Scientist: The starting design is a nanobody against the protein component of ribonuclease P from Clostridia.

Target: MKRCYSLKRNKEFRRVYRNGKTVGSHTLVLIYLSGRQPEKRIGFAVGKKIGSAVVRNRVKRRLREAVTPLLPEIAPGCRLIFIARLPILDASFQEIESTVRRLVQKAGLLG

Starting design: DVQLVESGGGLVQPGGSLRLSCAASESNLRPLLMAWYRQGPGEQRELVAVIIDDSFEDYADSVKGRFTISRDNAKNMVYLLMSNLRPEDTAVYYCNRRDDGPWGQGTQVTVSS

Here is the predicted structure of the unmutated complex.
Amino acid sequence: MKRCYSLKRNKEFRRVYRNGKTVGSHTLVLIYLSGRQPEKRIGFAVGKKIGSAVVRNRVKRRLREAVTPLLPEIAPGCRLIFIARLPILDASFQEIESTVRRLVQKAGLLG
Amino acid sequence: DVQLVESGGGLVQPGGSLRLSCAASESNLRPLLMAWYRQGPGEQRELVAVIIDDSFEDYADSVKGRFTISRDNAKNMVYLLMSNLRPEDTAVYYCNRRDDGPWGQGTQVTVSS
């Protein structure tokens, strides 16, 4: 995923957490918010309950890989954060891909 | 409908600690996002802490390192552990799902010598 699509700063993450709408699934939660700027920004959050740093980094990579092909279809001007839930550890990559698409579709952000 | 009831407030000295509790009336409808807010005298209500599922927590800068949000899903409870309290933490504290649901009565925290 190109760096220009990444949420980078704690202030950006906090704005989305505080003001965004949520849609959930068994393995993931999506928080989303419309931005003032035209570019879209994507972040990933994997909490300490998911596992060790190695495990958390692996989950982040799998999420990033699942989201990357969907980027052209995601509406402009939005901010998204994908939050991992514990059952994601037992999910296949195909399940993660389908869940990512379904959550973005539920949010009305597939364009 | 889920009703949220705040408790655990009181009068405490600077440097003291309190644990606030937020009870939900229905165990079968567990919100993904729960938050604590506070409103001081003549101030706007501000976000203090947020917990999303069991996996993610975040805090306002003014309380980071001093306050801890947690939840106990078995008891359908959300907590705010407040440590090293300061006079500026004096406020009514509310928990909420950050949706359009109604606010509870809140619980008063007063930090004074």

How does it sit?

Colleague: Numbering sequentially along each chain, its CDR2 rests Ile52 and Phe56 against the target's Tyr17 and Ile83, while Asp53 pairs with target Arg85. Framework Leu47 and Asp61 meet target Arg18 and Arg14 respectively, and CDR3's Arg98 hydrogen-bonds to the target's backbone. All structures and effects here are computed predictions, not measurements.

Scientist: With that as the baseline, what do D53G and F56L in CDR2 do?

Colleague: The modelled interface deteriorates. Binder Asp53 had its salt bridge, and Phe56 touched target Tyr17, Ala45 and Ile83. The variant has no reliable placement, perhaps from losing the charge, the ring or both.

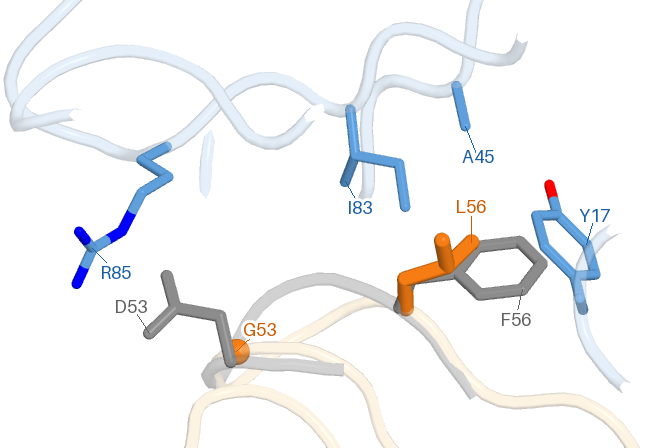
F56L and D53G overlaid on the earlier pose, with old side chains gray, new ones orange, and target Tyr17, Ala45, Ile83 and Arg85 blue. These views use one predicted model apiece and draw its polar contacts as dashes; the text goes by what most predictions agree on, which may be fewer bonds.

Scientist: What about D54R and D58E in CDR2, with R98Y in CDR3?

Colleague: Predicted affinity is lower, and the pose is uncertain. Both aspartates only grazed the target, whereas Arg98 bonded to the backbone of target Tyr17, Arg18 and Gly20, which tyrosine may be unable to match.

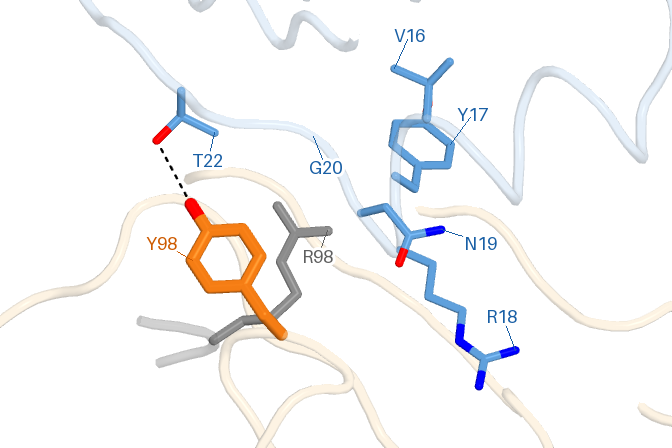
R98Y beside target Tyr17, Arg18, Asn19 and Gly20.

Scientist: And S55T in CDR2 with D99A in CDR3?

Colleague: The modelled interaction gets much stronger, making this the baseline. Where serine hardly made contact, Thr55 packs against target Ile50 and hydrogen-bonds to Ala84's backbone, plausibly helped by its extra methyl. Ala99, unlike the aspartate, settles against target Arg18 with a backbone-to-backbone bond. Binder Val50 and Tyr59 also gain contacts, while Arg98 loses much of its hold. Either swap could drive the gain.

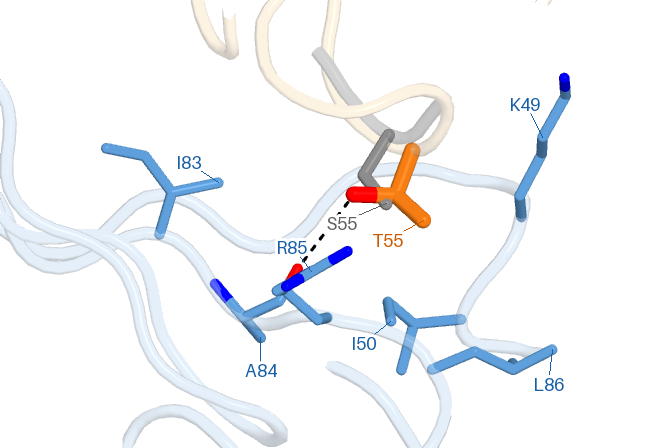
S55T beside target Ile50 and Ala84.

Scientist: How do R30K in CDR1 and D53I in CDR2 fare?

Colleague: Predicted affinity is far lower, with no dependable pose. Binder Arg30 had no lasting contact, so the likelier cause is that isoleucine cannot replace Asp53's salt bridge to target Arg85.

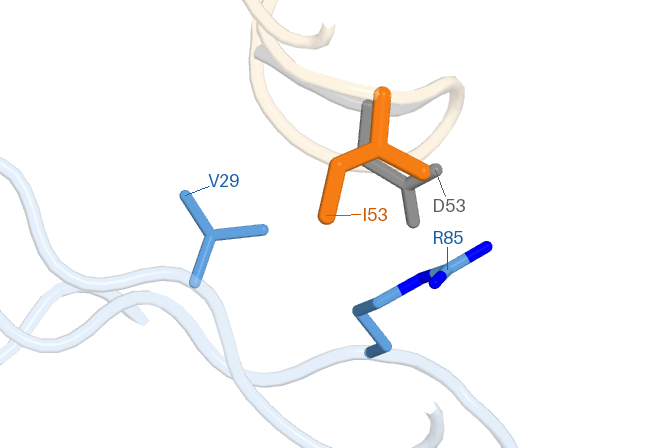
D53I near target Val29 and Arg85.

Scientist: What comes of I52F and F56Y in CDR2?

Colleague: The modelled interface deteriorates sharply. Ile52 nestled among target Tyr17, Val29, Ile31 and Ile83, with binder Phe56 alongside. The new contacts are uncertain, but a ring at 52 may crowd that patch; the added hydroxyl at 56 cannot be judged separately.

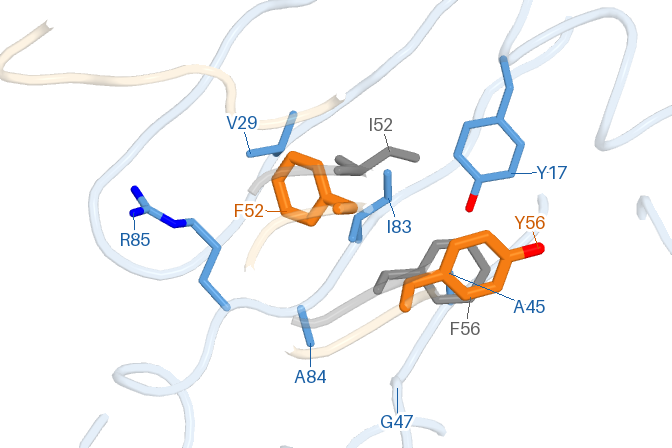
I52F and F56Y among target Tyr17, Val29, Ala45 and Ile83.

Scientist: And I52M with T55D, in the same loop?

Colleague: The modelled interaction gets much weaker, and no clear pose emerges. Flexible methionine may fit Ile52's hydrophobic patch poorly, while aspartate would bring charge to where Thr55 met target Ile50.

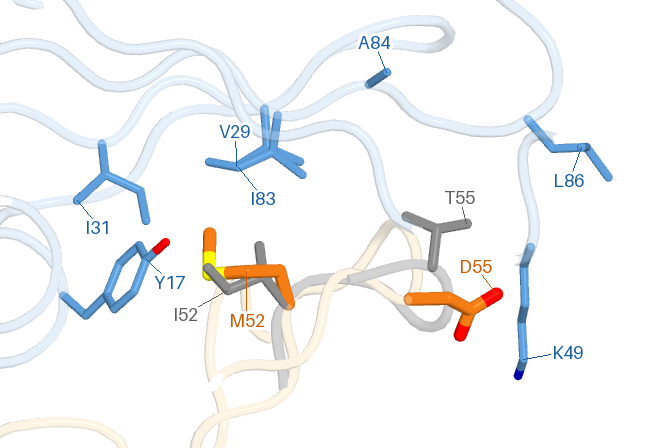
I52M and T55D overlaid on the earlier pose, near target Val29, Ile31, Ile83 and Ala84.

Scientist: What about T55S in CDR2 and A99L in CDR3?

Colleague: This round gives much lower predicted affinity and no trustworthy placement. Serine lacks the methyl that may help against target Ile50, and leucine could be too bulky to preserve Ala99's backbone bond with target Arg18.

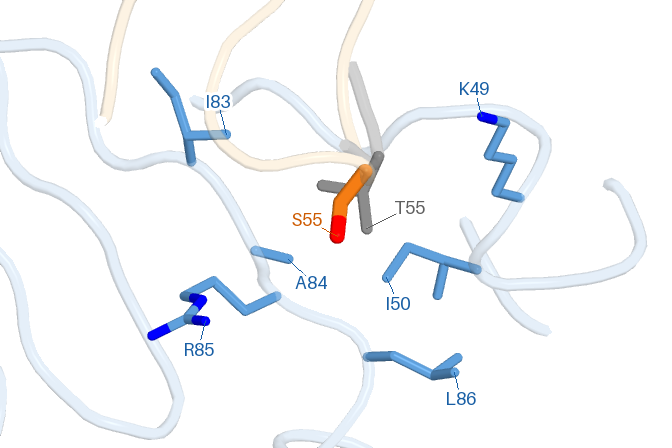
T55S beside target Ile50 and Ala84.

Scientist: How does F56Y do with Y59E, both in CDR2?

Colleague: Predicted affinity is about the same, so the baseline stays. Tyr56 keeps the ring's packing and adds a hydrogen bond to target Tyr17. Glu59 retains the backbone bond to target Arg14. Elsewhere, binder Leu32 replaces Leu33 against target Thr22, and Asp58 slips off target Tyr17.

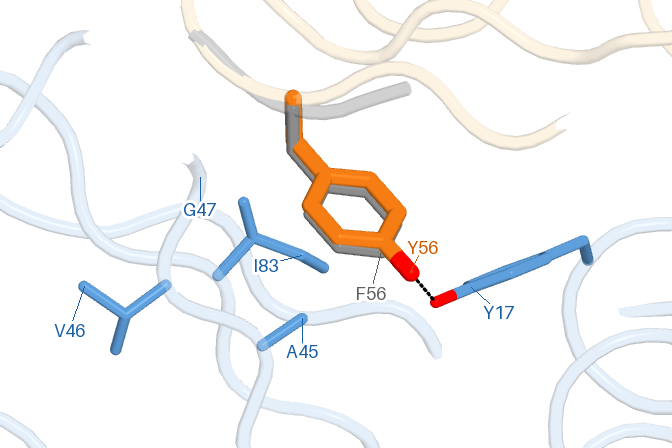
F56Y among target Tyr17, Ala45 and Ile83.

Scientist: And I52V and F56Y in CDR2, with R98N in CDR3?

Colleague: The modelled interface improves, and all three swaps enter the baseline. The smaller Val52 keeps target Val29 and Ile83 but gives up Tyr17 and Ile31. Tyr56 again bonds to target Tyr17, and Asn98, like the arginine by this stage, only brushes the target. Valine may leave tyrosine more room, though no swap is isolated.

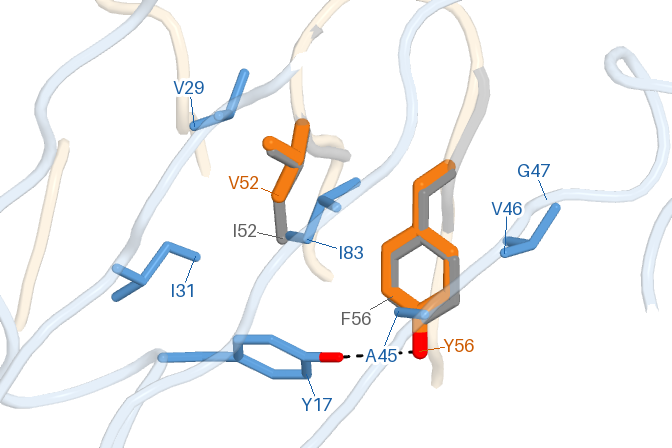
I52V and F56Y among target Tyr17, Val29, Ile31 and Ile83.

Scientist: What do V52D and Y59D in CDR2 give?

Colleague: A far weaker modelled interaction, without a settled pose. Tyr59 bonded through its backbone, so suspicion falls more on Asp52, which would bury a charge against target Val29 and Ile83.

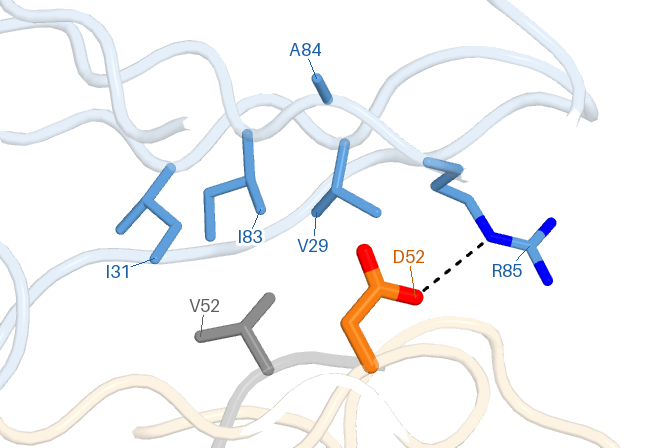
V52D facing target Val29, Ile31 and Ile83.

Scientist: What about L33I in CDR1, with Y56R and D58S in CDR2?

Colleague: The modelled interface deteriorates greatly. Leu33 touched target Ile31, while Tyr56 and Asp58 both leaned on target Tyr17. The variant cannot be placed reliably, possibly because that packing is disrupted.

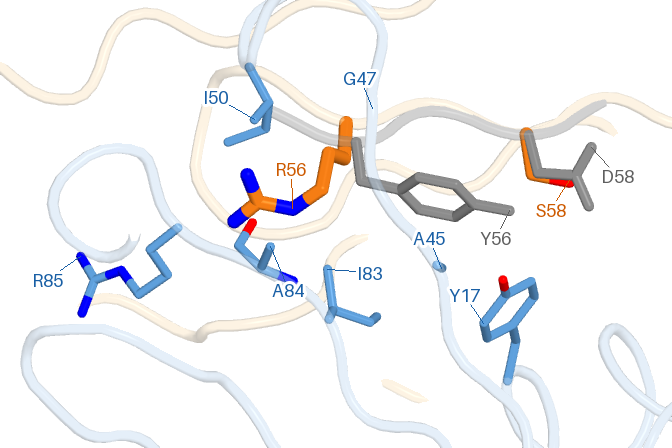
Y56R and D58S overlaid on the earlier pose, near target Tyr17, Ala45 and Ile83.

Scientist: And L32Y in CDR1 with Y59I in CDR2?

Colleague: Predicted affinity is lower. Tyr32 keeps leucine's contact with target Val29 and also reaches Val23 and Gly24, while Ile59 preserves the backbone bond to target Arg14. These contacts do not explain the decline.

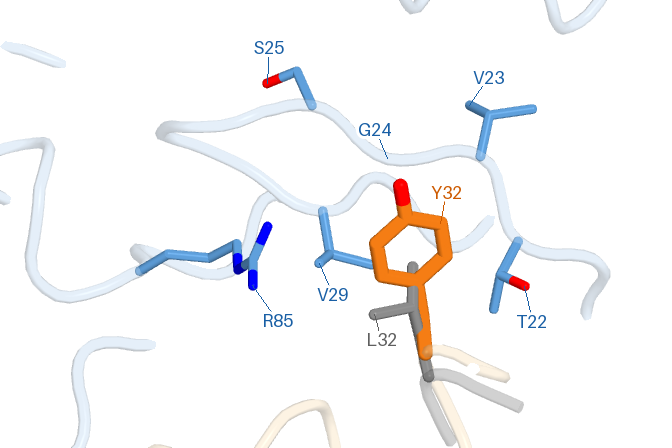
L32Y beside target Val23, Gly24 and Val29.

Scientist: How do V50F in CDR2 and N98S in CDR3 fare?

Colleague: The modelled interaction becomes much weaker. Phe50 still touches target Tyr17, while Ser98 loses asparagine's faint contacts. Binder Leu47 and Asp58 stop packing against target Arg14 and Tyr17 respectively, and Thr55 loses its bond to target Ala84, suggesting that the larger ring nudges the binder out of position.

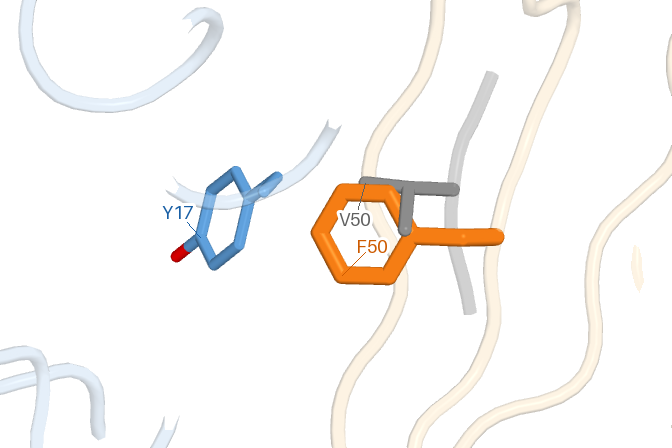
V50F against target Tyr17.

Scientist: What about D54V in CDR2 and D100R in CDR3?

Colleague: Predicted affinity is higher, and this becomes the baseline. Val54 keeps the backbone bond to target Lys49. Arg100 hydrogen-bonds to target Asn19's backbone, where aspartate had no stable contact. Arginine's reach may help, though the swaps are not separated.

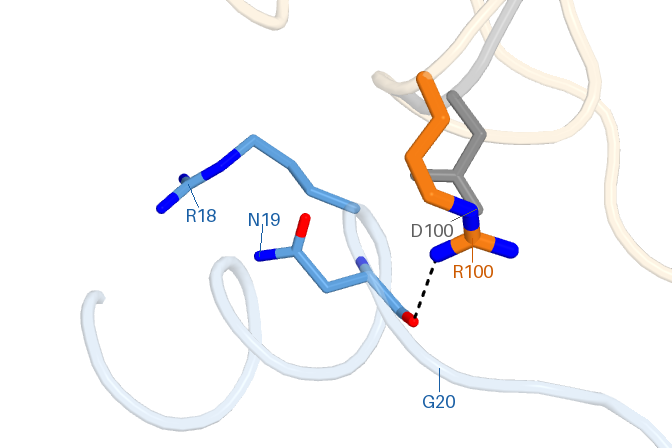
D100R beside target Arg18, Asn19 and Gly20.

Scientist: And Y56D in CDR2 with N98S in CDR3?

Colleague: The modelled interface deteriorates steeply, leaving the pose unresolved. Asn98 only skimmed target Arg18, so losing Tyr56's ring against target Tyr17, Ala45 and Ile83 seems the larger cost.

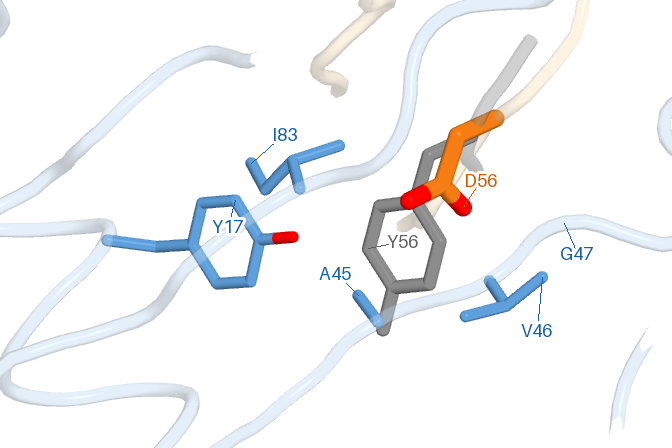
Y56D among target Tyr17, Ala45 and Ile83.

Scientist: What comes of R30K in CDR1 and G101Y in CDR3?

Colleague: Predicted affinity is far lower. Neither position holds the target before or after, yet binder Tyr37 loses its packing with target Arg18, and Ala99 and Arg100 lose their hydrogen bonds. Glycine's flexibility may be what lets CDR3 adopt its shape.

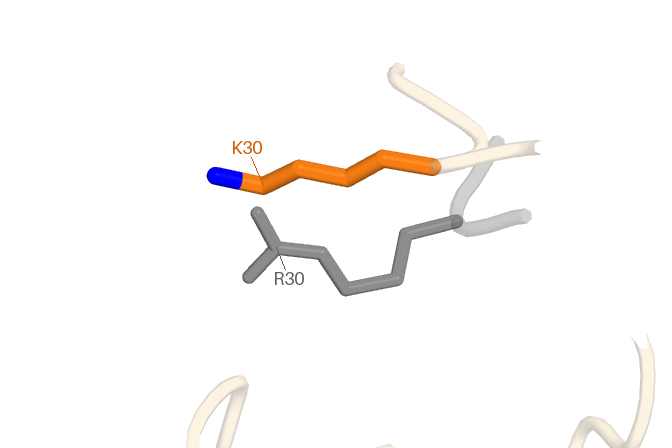
R30K, with no target residue close enough to draw.

Scientist: Which design comes out best overall?

Colleague: The one carrying I52V, D54V, S55T, F56Y, R98N, D99A and D100R. Its interface is confidently modelled, and its predicted affinity is far higher than the starting design's.

Final design: DVQLVESGGGLVQPGGSLRLSCAASESNLRPLLMAWYRQGPGEQRELVAVIVDVTYEDYADSVKGRFTISRDNAKNMVYLLMSNLRPEDTAVYYCNRNARGPWGQGTQVTVSS

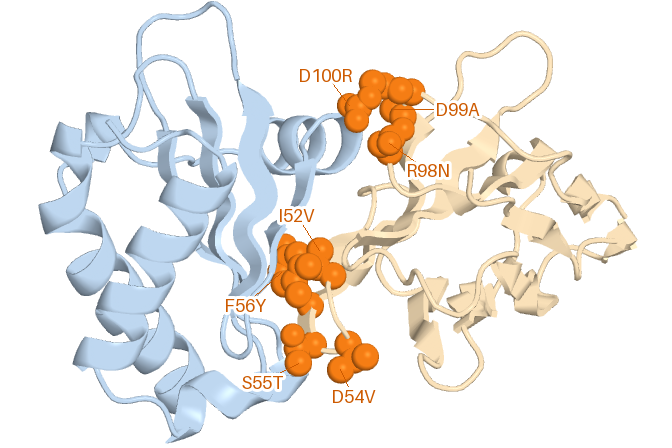
The final complex, with the target pale blue, the binder pale orange and side chains changed from the start as orange spheres.

Scientist: So what does this target want from a binder?

Colleague: The predictions favor a snug CDR2 over the target's Tyr17, Val29 and Ile83: compact hydrophobic side chains at 50 and 52, and an aromatic ring at 56. Nearby, they favor threonine at 55 against target Ile50 and aspartate at 53 facing target Arg85, while binder Asp58 and Asp61 pair with target Arg14. In CDR3, the preferred combination is small Ala99 and long Arg100 bonding to the target's backbone, followed by flexible Gly101.

Because the swaps come in groups, these preferences are inferences. The predictions argue against rings at 50 or 52, charge at 52, 55 or 56, losing the acid at 53, and bulk at 99 or 101.